Reshaping a nanobody against AlkB

A phenylalanine sits in a loop near the start of the target chain, within a site otherwise built largely from helices. The target is the alpha-ketoglutarate-dependent dioxygenase AlkB from an unclassified Symploca, and the binder is a nanobody.

Target sequence: MENTSLVPGLIIIPEFIDQYQHDWLLKKIDSQPWDNSLKRRTQHYGWQYRYNRRPLNKSRDYLGELPLWLQKLSKCLSEWLPICNQVIVNEYLKGQKIGKHIDHVSNFGSTIITLSLGSPGILVFTKDNHPIEVAVQPCCLAVMTDEARYLWTHELRPVKQRRISITFRQVKADSH

Starting nanobody: EVQLVESGGGLVQAGGSLRLSCVASGIPQRSHLAAWYRQPPGNERDWVATIAGEKTFYADSVKGRFTVSRDNAKNTLYLQMNSLEPEDTATYYCWDYDYDIWGQGTLVTVSS

Predicted structure:
């Protein structure tokens, strides 16, 4: 049963995965190389995420197909994200956060999905200076569509314990 | 060895109903996450429905007509298909997330 959200286009699905799947994913993630170029650690799959406004370029930014463990996870998201070709894993240690943003409009499709692992977080969606806090528990999905994707900024408050997020996107092929 | 076996397919007239079963063997229980896909003749495999614990999700084309469920005691995933249309004609496959395996498929033919 999906929760009704005060942010139009935001769907929160608690317990989308179970504890066994959660623990397996954490172990799998921790066995993969980390990118340390930011203060927080990240892993990039499919396409390199760029924090500038530059269009993505396949020869520069494409990393290949998603690994099988992410391909199978993305199959579970088909209702909202029939094509998933980019995944970012973010690690947040105690006190770390991500500031207000809207995911790049032209580089990414109309649905962004985040799976939460580890410790809980608080997302804050803001439109017209009106903030709405949304708790994201371990094992839940947050599906951002419509206004939640395009009109509301979102940010993560500083976390109290280690949190992992897996964010699923479609890169719009051949945008440049 | 882990196997999924679909059954319950066949020929049915438009407006009819079928119940597909997907029995898992070689495992103690089915995954929290599982799904049904279908492959229409000459086309790619399309997503039909997903079950996540007690939560269910459906492709727009089947919402309100199809219901996915499971019986954990029998290691079986079900797809109840009502109000069948010729466009539902396909080979139906079940999929298990933890093992990342597919069944061999069961053919459903809906005649007008």
């Amino acid at each position: 049963m999906e929760n009704t959200s005060l942010v139009p286009g935001l769907i929160i699905i608690p317990e989308f995965i179970d504890q066994y799947q959660h623990d397996w994913l954490l172990k799998k993630i921790d066995s993969q190389p980390w990118d340390n170029s930011l203060k927080r650690r990240t892993q990039h799959y499919g396409w390199q995420y760029r924090y500038n406004r530059r269009p993505l370029n396949k020869s520069r930014d494409y990393l290949g197909e998603l690994p099988l463990w992410l391909q199978k996870l993305s199959k579970c998201l088909s209702e909202w994200l029939p094509i998933c070709n980019q995944v970012i894993v973010n690690e947040y240690l105690k006190g770390q956060k991500i500031g207000k943003h809207i995911d790049h409009v032209s580089n990414f499709g109309s649905t962004i999905i985040t799976l939460s692992l580890g410790s809980p977080g608080i997302l804050v969606f803001t439109k017209d200076n009106h903030p709405i806090e949304v708790a994201v528990q371990p094992c839940c999905l947050a599906v951002m569509t419509d206004e939640a994707r395009y009109l509301w900024t979102h940010e993560l408050r500083p976390v109290k314990q280690r949190r992992i997020s897996i964010t699923f996107r479609q890169v719009k092929a051949d945008s440049h | 060895e882990v196997q999924l076996v679909e059954s319950g397919g066949g020929l049915v007239q438009a407006g009819g109903s079928l119940r597909l079963s997907c029995v898992a063997s070689g495992i103690p229980q089915r995954s929290h996450l599982a799904a049904w896909y279908r492959q229409p003749p000459g086309n790619e495999r399309d997503w039909v429905a997903t079950i996540a614990g007690e939560k269910t999700f459906y492709a727009d084309s089947v919402k309100g007509r199809f219901t996915v469920s499971r019986d954990n005691a029998k290691n079986t995933l079900y797809l109840q298909m009502n109000s069948l249309e010729p466009e539902d004609t396909a080979t139906y496959y079940c999929w298990d997330y933890d093992y990342d395996i597919w069944g061999q498929g069961t053919l459903v033919t809906v005649s007008s």

Nanobody numbering is sequential and follows no antibody scheme. Every structure and outcome here is computed, and none has been tested by experiment. Each mutant is made from the best design so far and compared with it.

Mutant 1. Predicted affinity following p.Ser31Asn/p.Lys55Asn/p.Tyr97Phe/p.Asp98Leu falls sharply, and no reliable pose emerges. The swaps span all three binding loops (CDRs), removing side chains that hydrogen-bond to the target's Pro14 backbone (from Lys55) and Gln21 (from Asp98). No single swap can be blamed.

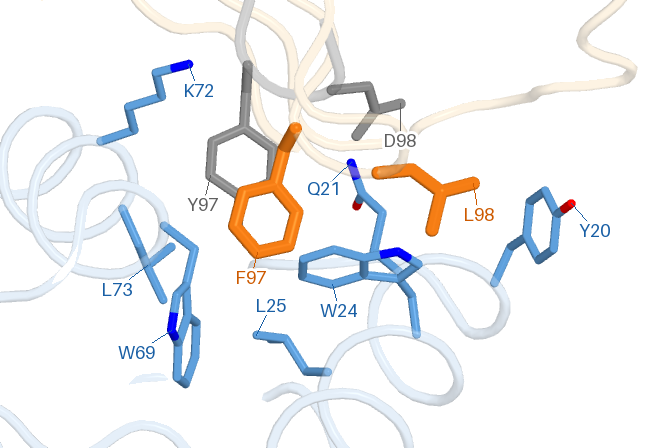
Nanobody swaps p.Tyr97Phe/p.Asp98Leu near target Tyr20, Gln21 and Lys72, with old side chains gray, new ones orange and target residues blue. Dashes in these pictures mark polar contacts in a single prediction; the text goes by what most predictions agree on, which may be fewer bonds.

Mutant 2. Introduced into the starting design, p.Leu33Tyr/p.Phe57Ile/p.Tyr58Phe/p.Asp98Leu produces a large predicted loss in binding, with no dependable pose. Leu33 in CDR1 and Phe57 in CDR2 both originally touch the target's Phe16. Enlarging one while shrinking the other may spoil that fit, though the other swaps could contribute.

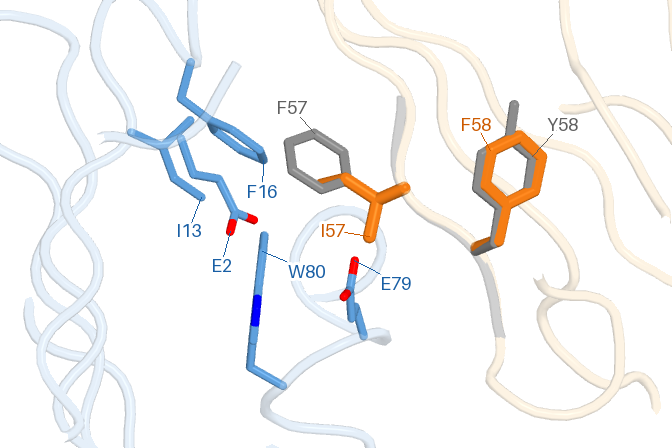
Swaps p.Phe57Ile/p.Tyr58Phe, overlaid on the earlier pose, with target Ile13, Phe16, Glu79 and Trp80.

Mutant 3. Our model estimates that p.Phe57Ala greatly diminishes binding, and it cannot place the mutant with confidence. The original ring rests against the target's Ile13, Phe16, Glu79 and Trp80. Alanine's methyl group presumably leaves this mostly hydrophobic patch uncovered.

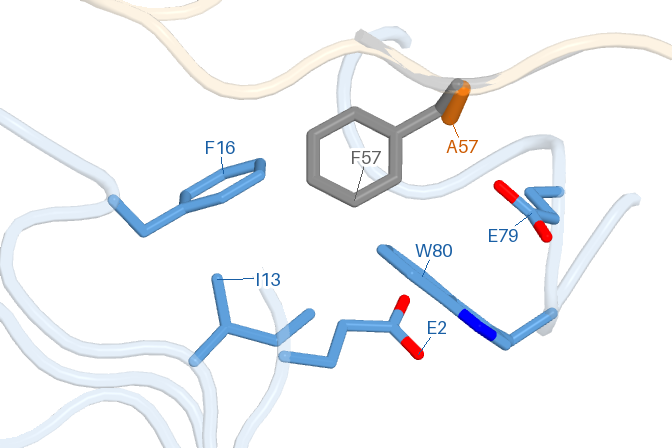
Swap p.Phe57Ala, overlaid on the earlier pose, with target Ile13, Phe16 and Trp80.

Mutant 4. The binder bearing p.Lys55Tyr is predicted to stick less well than the best design so far. Tyrosine keeps this CDR2 position's contacts with the target's Met1, Ile13 and Pro14, but loses the hydrogen bond to the Pro14 backbone. That may explain the drop.

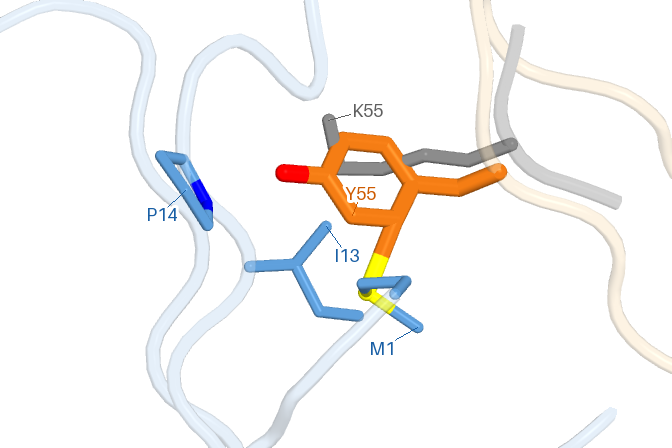
Swap p.Lys55Tyr beside target Met1, Ile13 and Pro14.

Mutant 5. Modelled affinity after p.Phe57Pro decreases steeply, leaving the pose uncertain. Proline probably cannot reach across the target's Phe16 and Trp80 as phenylalanine does, and it also constrains the CDR2 backbone.

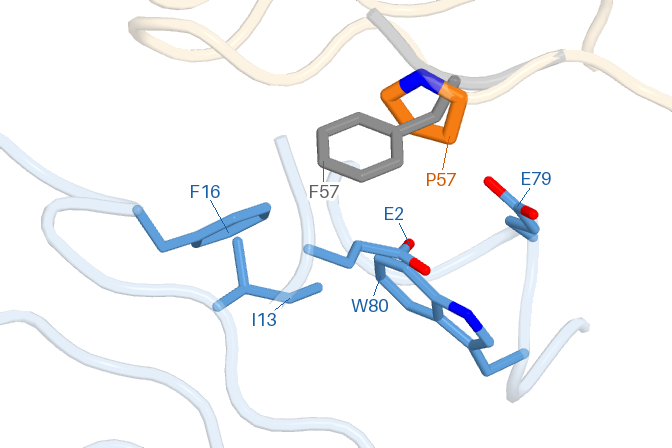
Swap p.Phe57Pro, overlaid on the earlier pose, with target Phe16, Glu79 and Trp80.

Mutant 6. The swap p.Tyr97Gln produces a large loss in computed binding, and no convincing complex forms. Tyr97 in CDR3 lies against the target's helical residues Gln21, Lys72, Leu73 and Cys76. A polar amide is likely a poor substitute for its broad hydrophobic surface.

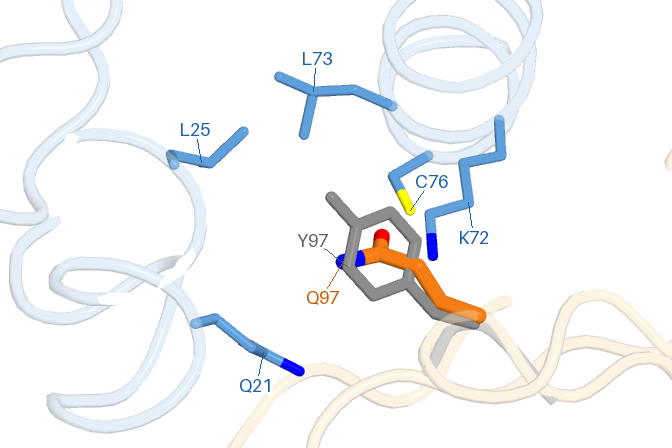
Swap p.Tyr97Gln, overlaid on the earlier pose, with target Gln21, Lys72, Leu73 and Cys76.

Mutant 7. Our model estimates that p.Gln29Phe/p.Arg30Ile/p.His32Asp/p.Glu54Asp weakens binding severely. The nanobody adopts a different pose. Of these positions, only His32 originally makes steady contact, touching the target's Ile17 and Asp18 and hydrogen-bonding to the Glu15 and Phe16 backbone. Asp32 instead meets the target's Val105 and Ser106. The original acidic loop may repel aspartate, but this swap is not tested alone.

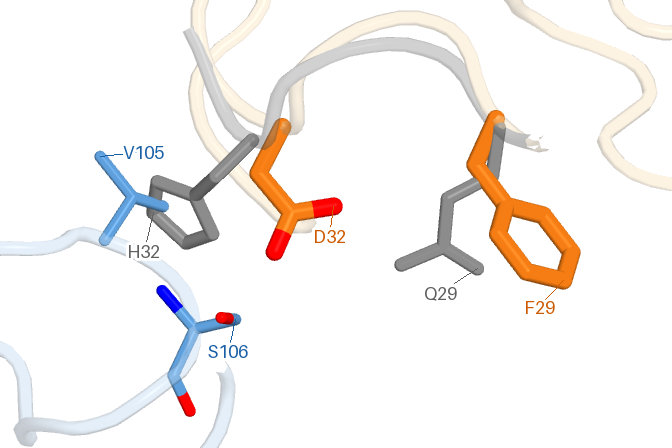
Swaps p.His32Asp/p.Gln29Phe with target Val105 and Ser106, the old binder overlaid on the new pose.

Mutant 8. With p.Tyr97Phe, the binder is expected to stick worse than the best design so far. Lacking the hydroxyl, the ring keeps the target's Gln21 and Leu73 but trades Lys72 and Cys76 for Trp24 and Leu25, and the backbone hydrogen bond to Lys72 disappears. The new neighbors suit a hydrophobic group, so contacts alone do not settle why it fares worse.

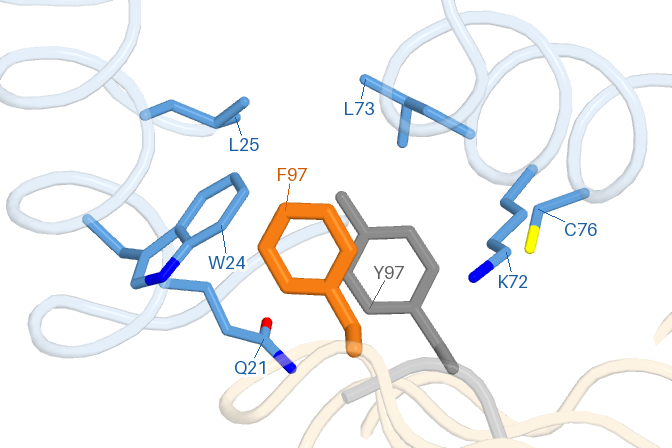
Swap p.Tyr97Phe among target Gln21, Trp24, Leu25, Lys72 and Leu73.

Mutant 9. Predicted affinity following p.Leu33Met drops far, with no trustworthy pose. Leucine nestles against the target's Phe16 and Cys76. Methionine is also hydrophobic, but longer and unbranched, suggesting that shape matters here.

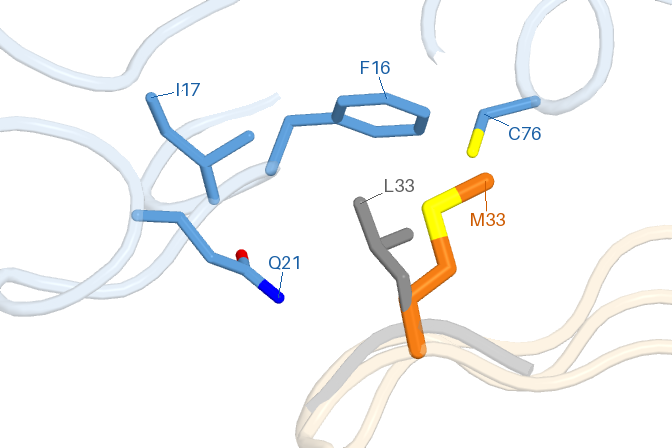
Swap p.Leu33Met, overlaid on the earlier pose, with target Phe16 and Cys76.

Mutant 10. Introducing p.Leu33Thr produces a heavy predicted loss in binding, and the pose is again unresolved. Threonine is branched but shorter and more polar, and probably cannot fill the space beside the target's Phe16 and Cys76.

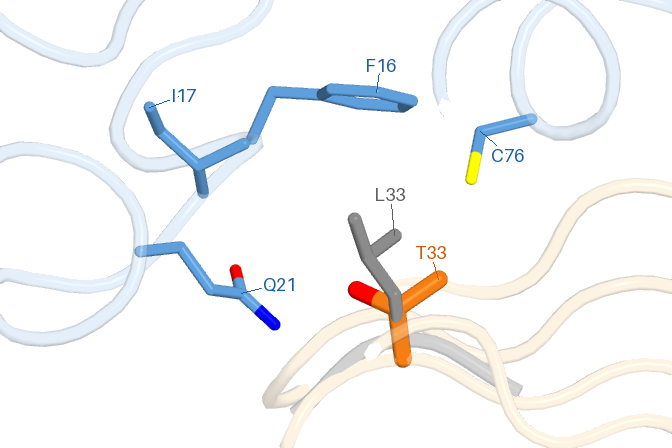
Swap p.Leu33Thr, overlaid on the earlier pose, with target Phe16, Ile17 and Cys76.

Mutant 11. Our model estimates that p.Asp98Gly strongly diminishes binding, and it finds no firm placement. Aspartate touches the target's Tyr20 and hydrogen-bonds to Gln21, while its backbone bonds to Lys72. Glycine removes the side chain and may leave CDR3 too flexible.

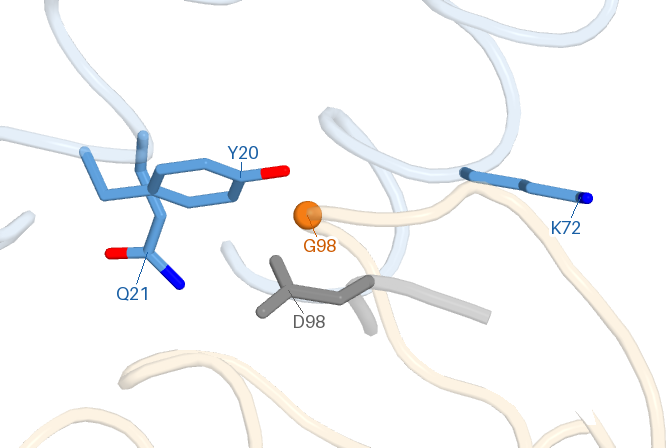
Swap p.Asp98Gly near target Tyr20, Gln21 and Lys72.

Mutant 12. The binder bearing p.Phe57Leu is predicted to stick far worse than the best design so far, with no settled pose. Leucine preserves hydrophobicity, so the target's Phe16 and Trp80 seem to call for a flat aromatic partner.

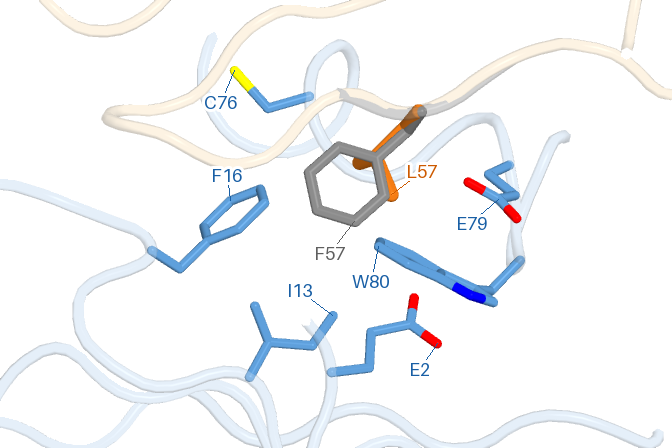
Swap p.Phe57Leu, overlaid on the earlier pose, with target Ile13, Phe16 and Trp80.

Mutant 13. Computed affinity following p.Thr50Ile/p.Tyr58Phe/p.Tyr97Trp/p.Asp98Thr is roughly maintained. Ile50 in CDR2 presses closer to the target's Cys76. Trp97 exchanges the target's Leu73 and Cys76 for Trp24, keeping its backbone bond to Lys72. Thr98 loses aspartate's hydrogen bonds, while Phe58 still only grazes the target's Glu79. Gains and losses may cancel, and the starting design stays in place.

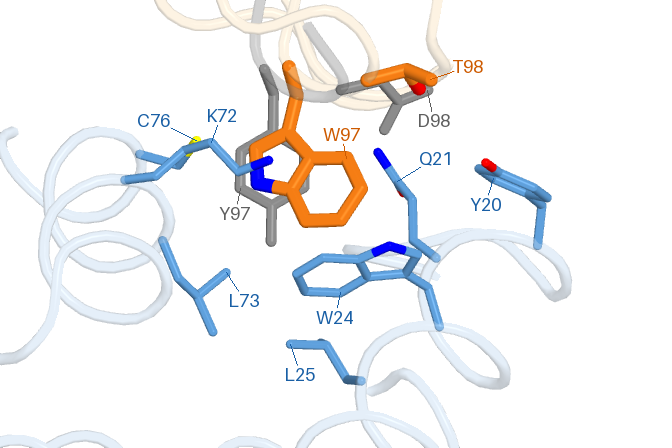
Swaps p.Tyr97Trp/p.Asp98Thr near target Tyr20, Gln21, Trp24 and Lys72.

Mutant 14. Introduced into the best design so far, p.Tyr58Trp produces a predicted gain in binding and is carried forward. Like tyrosine, this CDR2 tryptophan only brushes the target's Glu79, so its own contacts do not explain the gain. The effect may be indirect: the nanobody's Thr50 now rests on the target's Cys76, while its Lys55 no longer leans on Pro14.

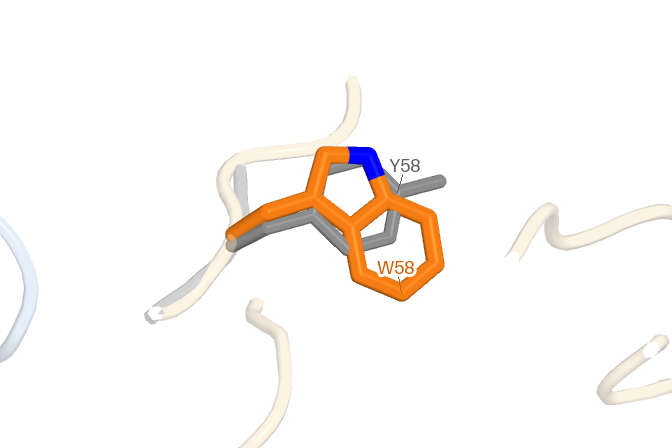
Swap p.Tyr58Trp, with no target residue close enough to draw.

Mutant 15. Our model estimates that p.Phe57Tyr sharply reduces binding, and it yields no reliable pose. The aromatic ring survives, so the added hydroxyl may be crowded or poorly solvated among the target's Ile13, Phe16, Glu79 and Trp80.

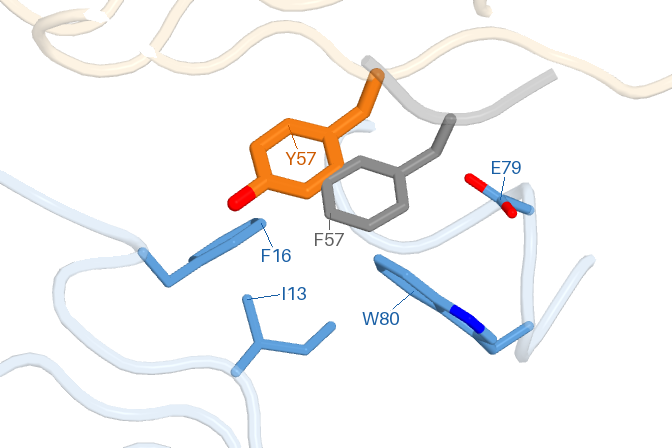
Swap p.Phe57Tyr beside target Ile13, Phe16, Glu79 and Trp80.

Mutant 16. The binder bearing p.Leu33Asn is expected to stick much worse than the best design so far, and its placement is uncertain. Leu33 now touches the target's Gln21 as well as Phe16 and Cys76. Asparagine roughly mimics its shape, but burying an amide there is probably costly.

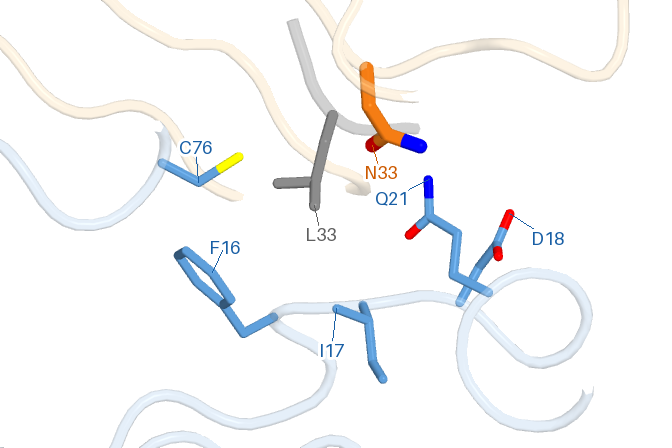
Swap p.Leu33Asn, overlaid on the earlier pose, with target Phe16, Gln21 and Cys76.

Mutant 17. Modelled affinity following p.Ser31Val/p.Phe57Ile/p.Tyr97Phe/p.Asp98Glu decreases greatly, with no credible pose. The mutant loses the ring facing the target's Phe16 and Trp80, and includes p.Tyr97Phe, already unfavorable alone. Both are plausible causes, and the other swaps cannot be judged separately.

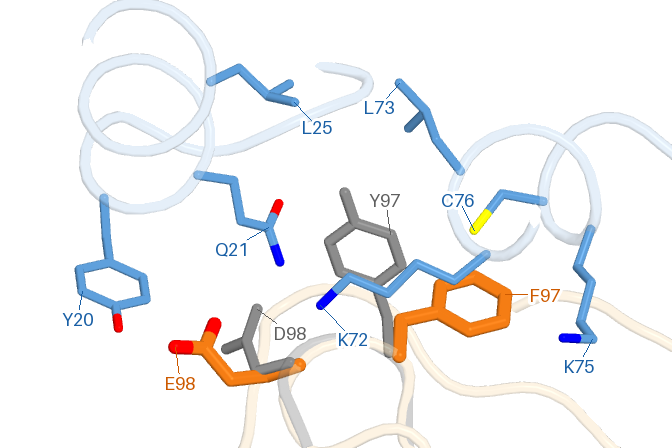
Swaps p.Tyr97Phe/p.Asp98Glu, overlaid on the earlier pose, with target Tyr20, Gln21, Lys72 and Leu73.

Mutant 18. Introducing p.Pro28Arg/p.Ser31Gly/p.Trp58Leu/p.Tyr97Leu produces a gain in predicted binding, and all the swaps are kept. Leu97 meets the target's Gln21, Trp24, Leu25 and Leu73, giving up the backbone bond to Lys72. Phe97 does the same in mutant 8 yet fares worse, so these contacts alone cannot explain the gain. Arg28, Gly31 and Leu58 touch the target only lightly, but CDR1 rearranges its contacts, perhaps helped by glycine's flexibility. His32 trades its bond to the target's Phe16 for backbone hydrogen bonds to Asp18 and Gln21, and Leu33 reaches the target's Ile17. No swap can take sole credit.

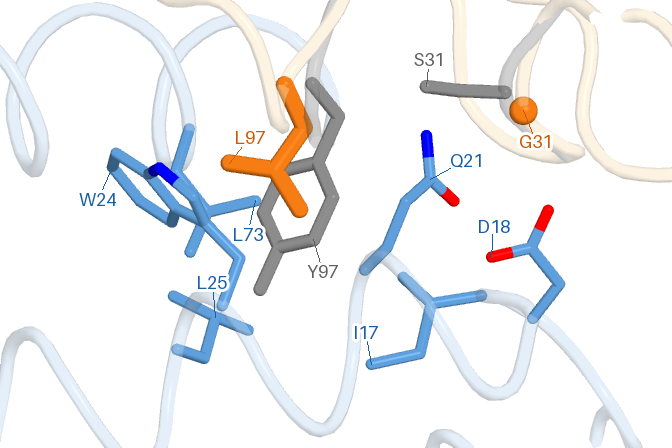
Swaps p.Tyr97Leu/p.Ser31Gly with target Asp18, Gln21, Trp24, Leu25 and Leu73, the old binder overlaid on the new pose.

Mutant 18 is the best design overall, predicted to bind better than the start, with moderate confidence in its interface. Its net change is p.Pro28Arg/p.Ser31Gly/p.Tyr58Leu/p.Tyr97Leu.

Final nanobody: EVQLVESGGGLVQAGGSLRLSCVASGIRQRGHLAAWYRQPPGNERDWVATIAGEKTFLADSVKGRFTVSRDNAKNTLYLQMNSLEPEDTATYYCWDLDYDIWGQGTLVTVSS

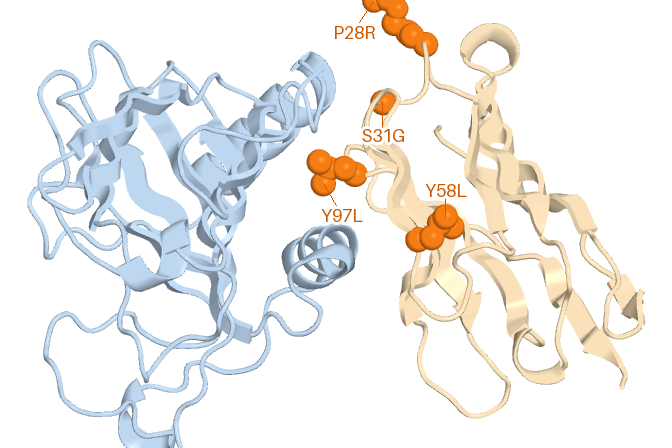
The final complex, with the target pale blue, the nanobody pale orange and side chains that differ from the start as orange spheres.

The predictions favor a nanobody with closely fitted hydrophobic groups: Leu33 against the target's Phe16, Ile17 and Cys76, and Phe57 against its Glu79 and Trp80. Every replacement tried at either position fares far worse, even conservative ones. Nanobody position 97 suits a hydrophobic side chain facing the target's Trp24, Leu25 and Leu73, with leucine favored alongside its companion swaps. Position 58 accepts varied side chains.

Around this core, the favored design keeps His32 along the target's Ile17 and Asp18, and Asp98 hydrogen-bonded to the target's Gln21, though threonine at 98 is tolerated in one combination. The nanobody's Lys63 and Asp100 form salt bridges with the target's Glu79 and Lys72 respectively, and its Tyr37, Trp47 and Trp95 line the helix carrying them, but none of these positions is varied. The predictions argue against changing the size or polarity of Leu33 or Phe57, and against tyrosine at 55, glycine at 98, and glutamine or a lone phenylalanine swap at 97.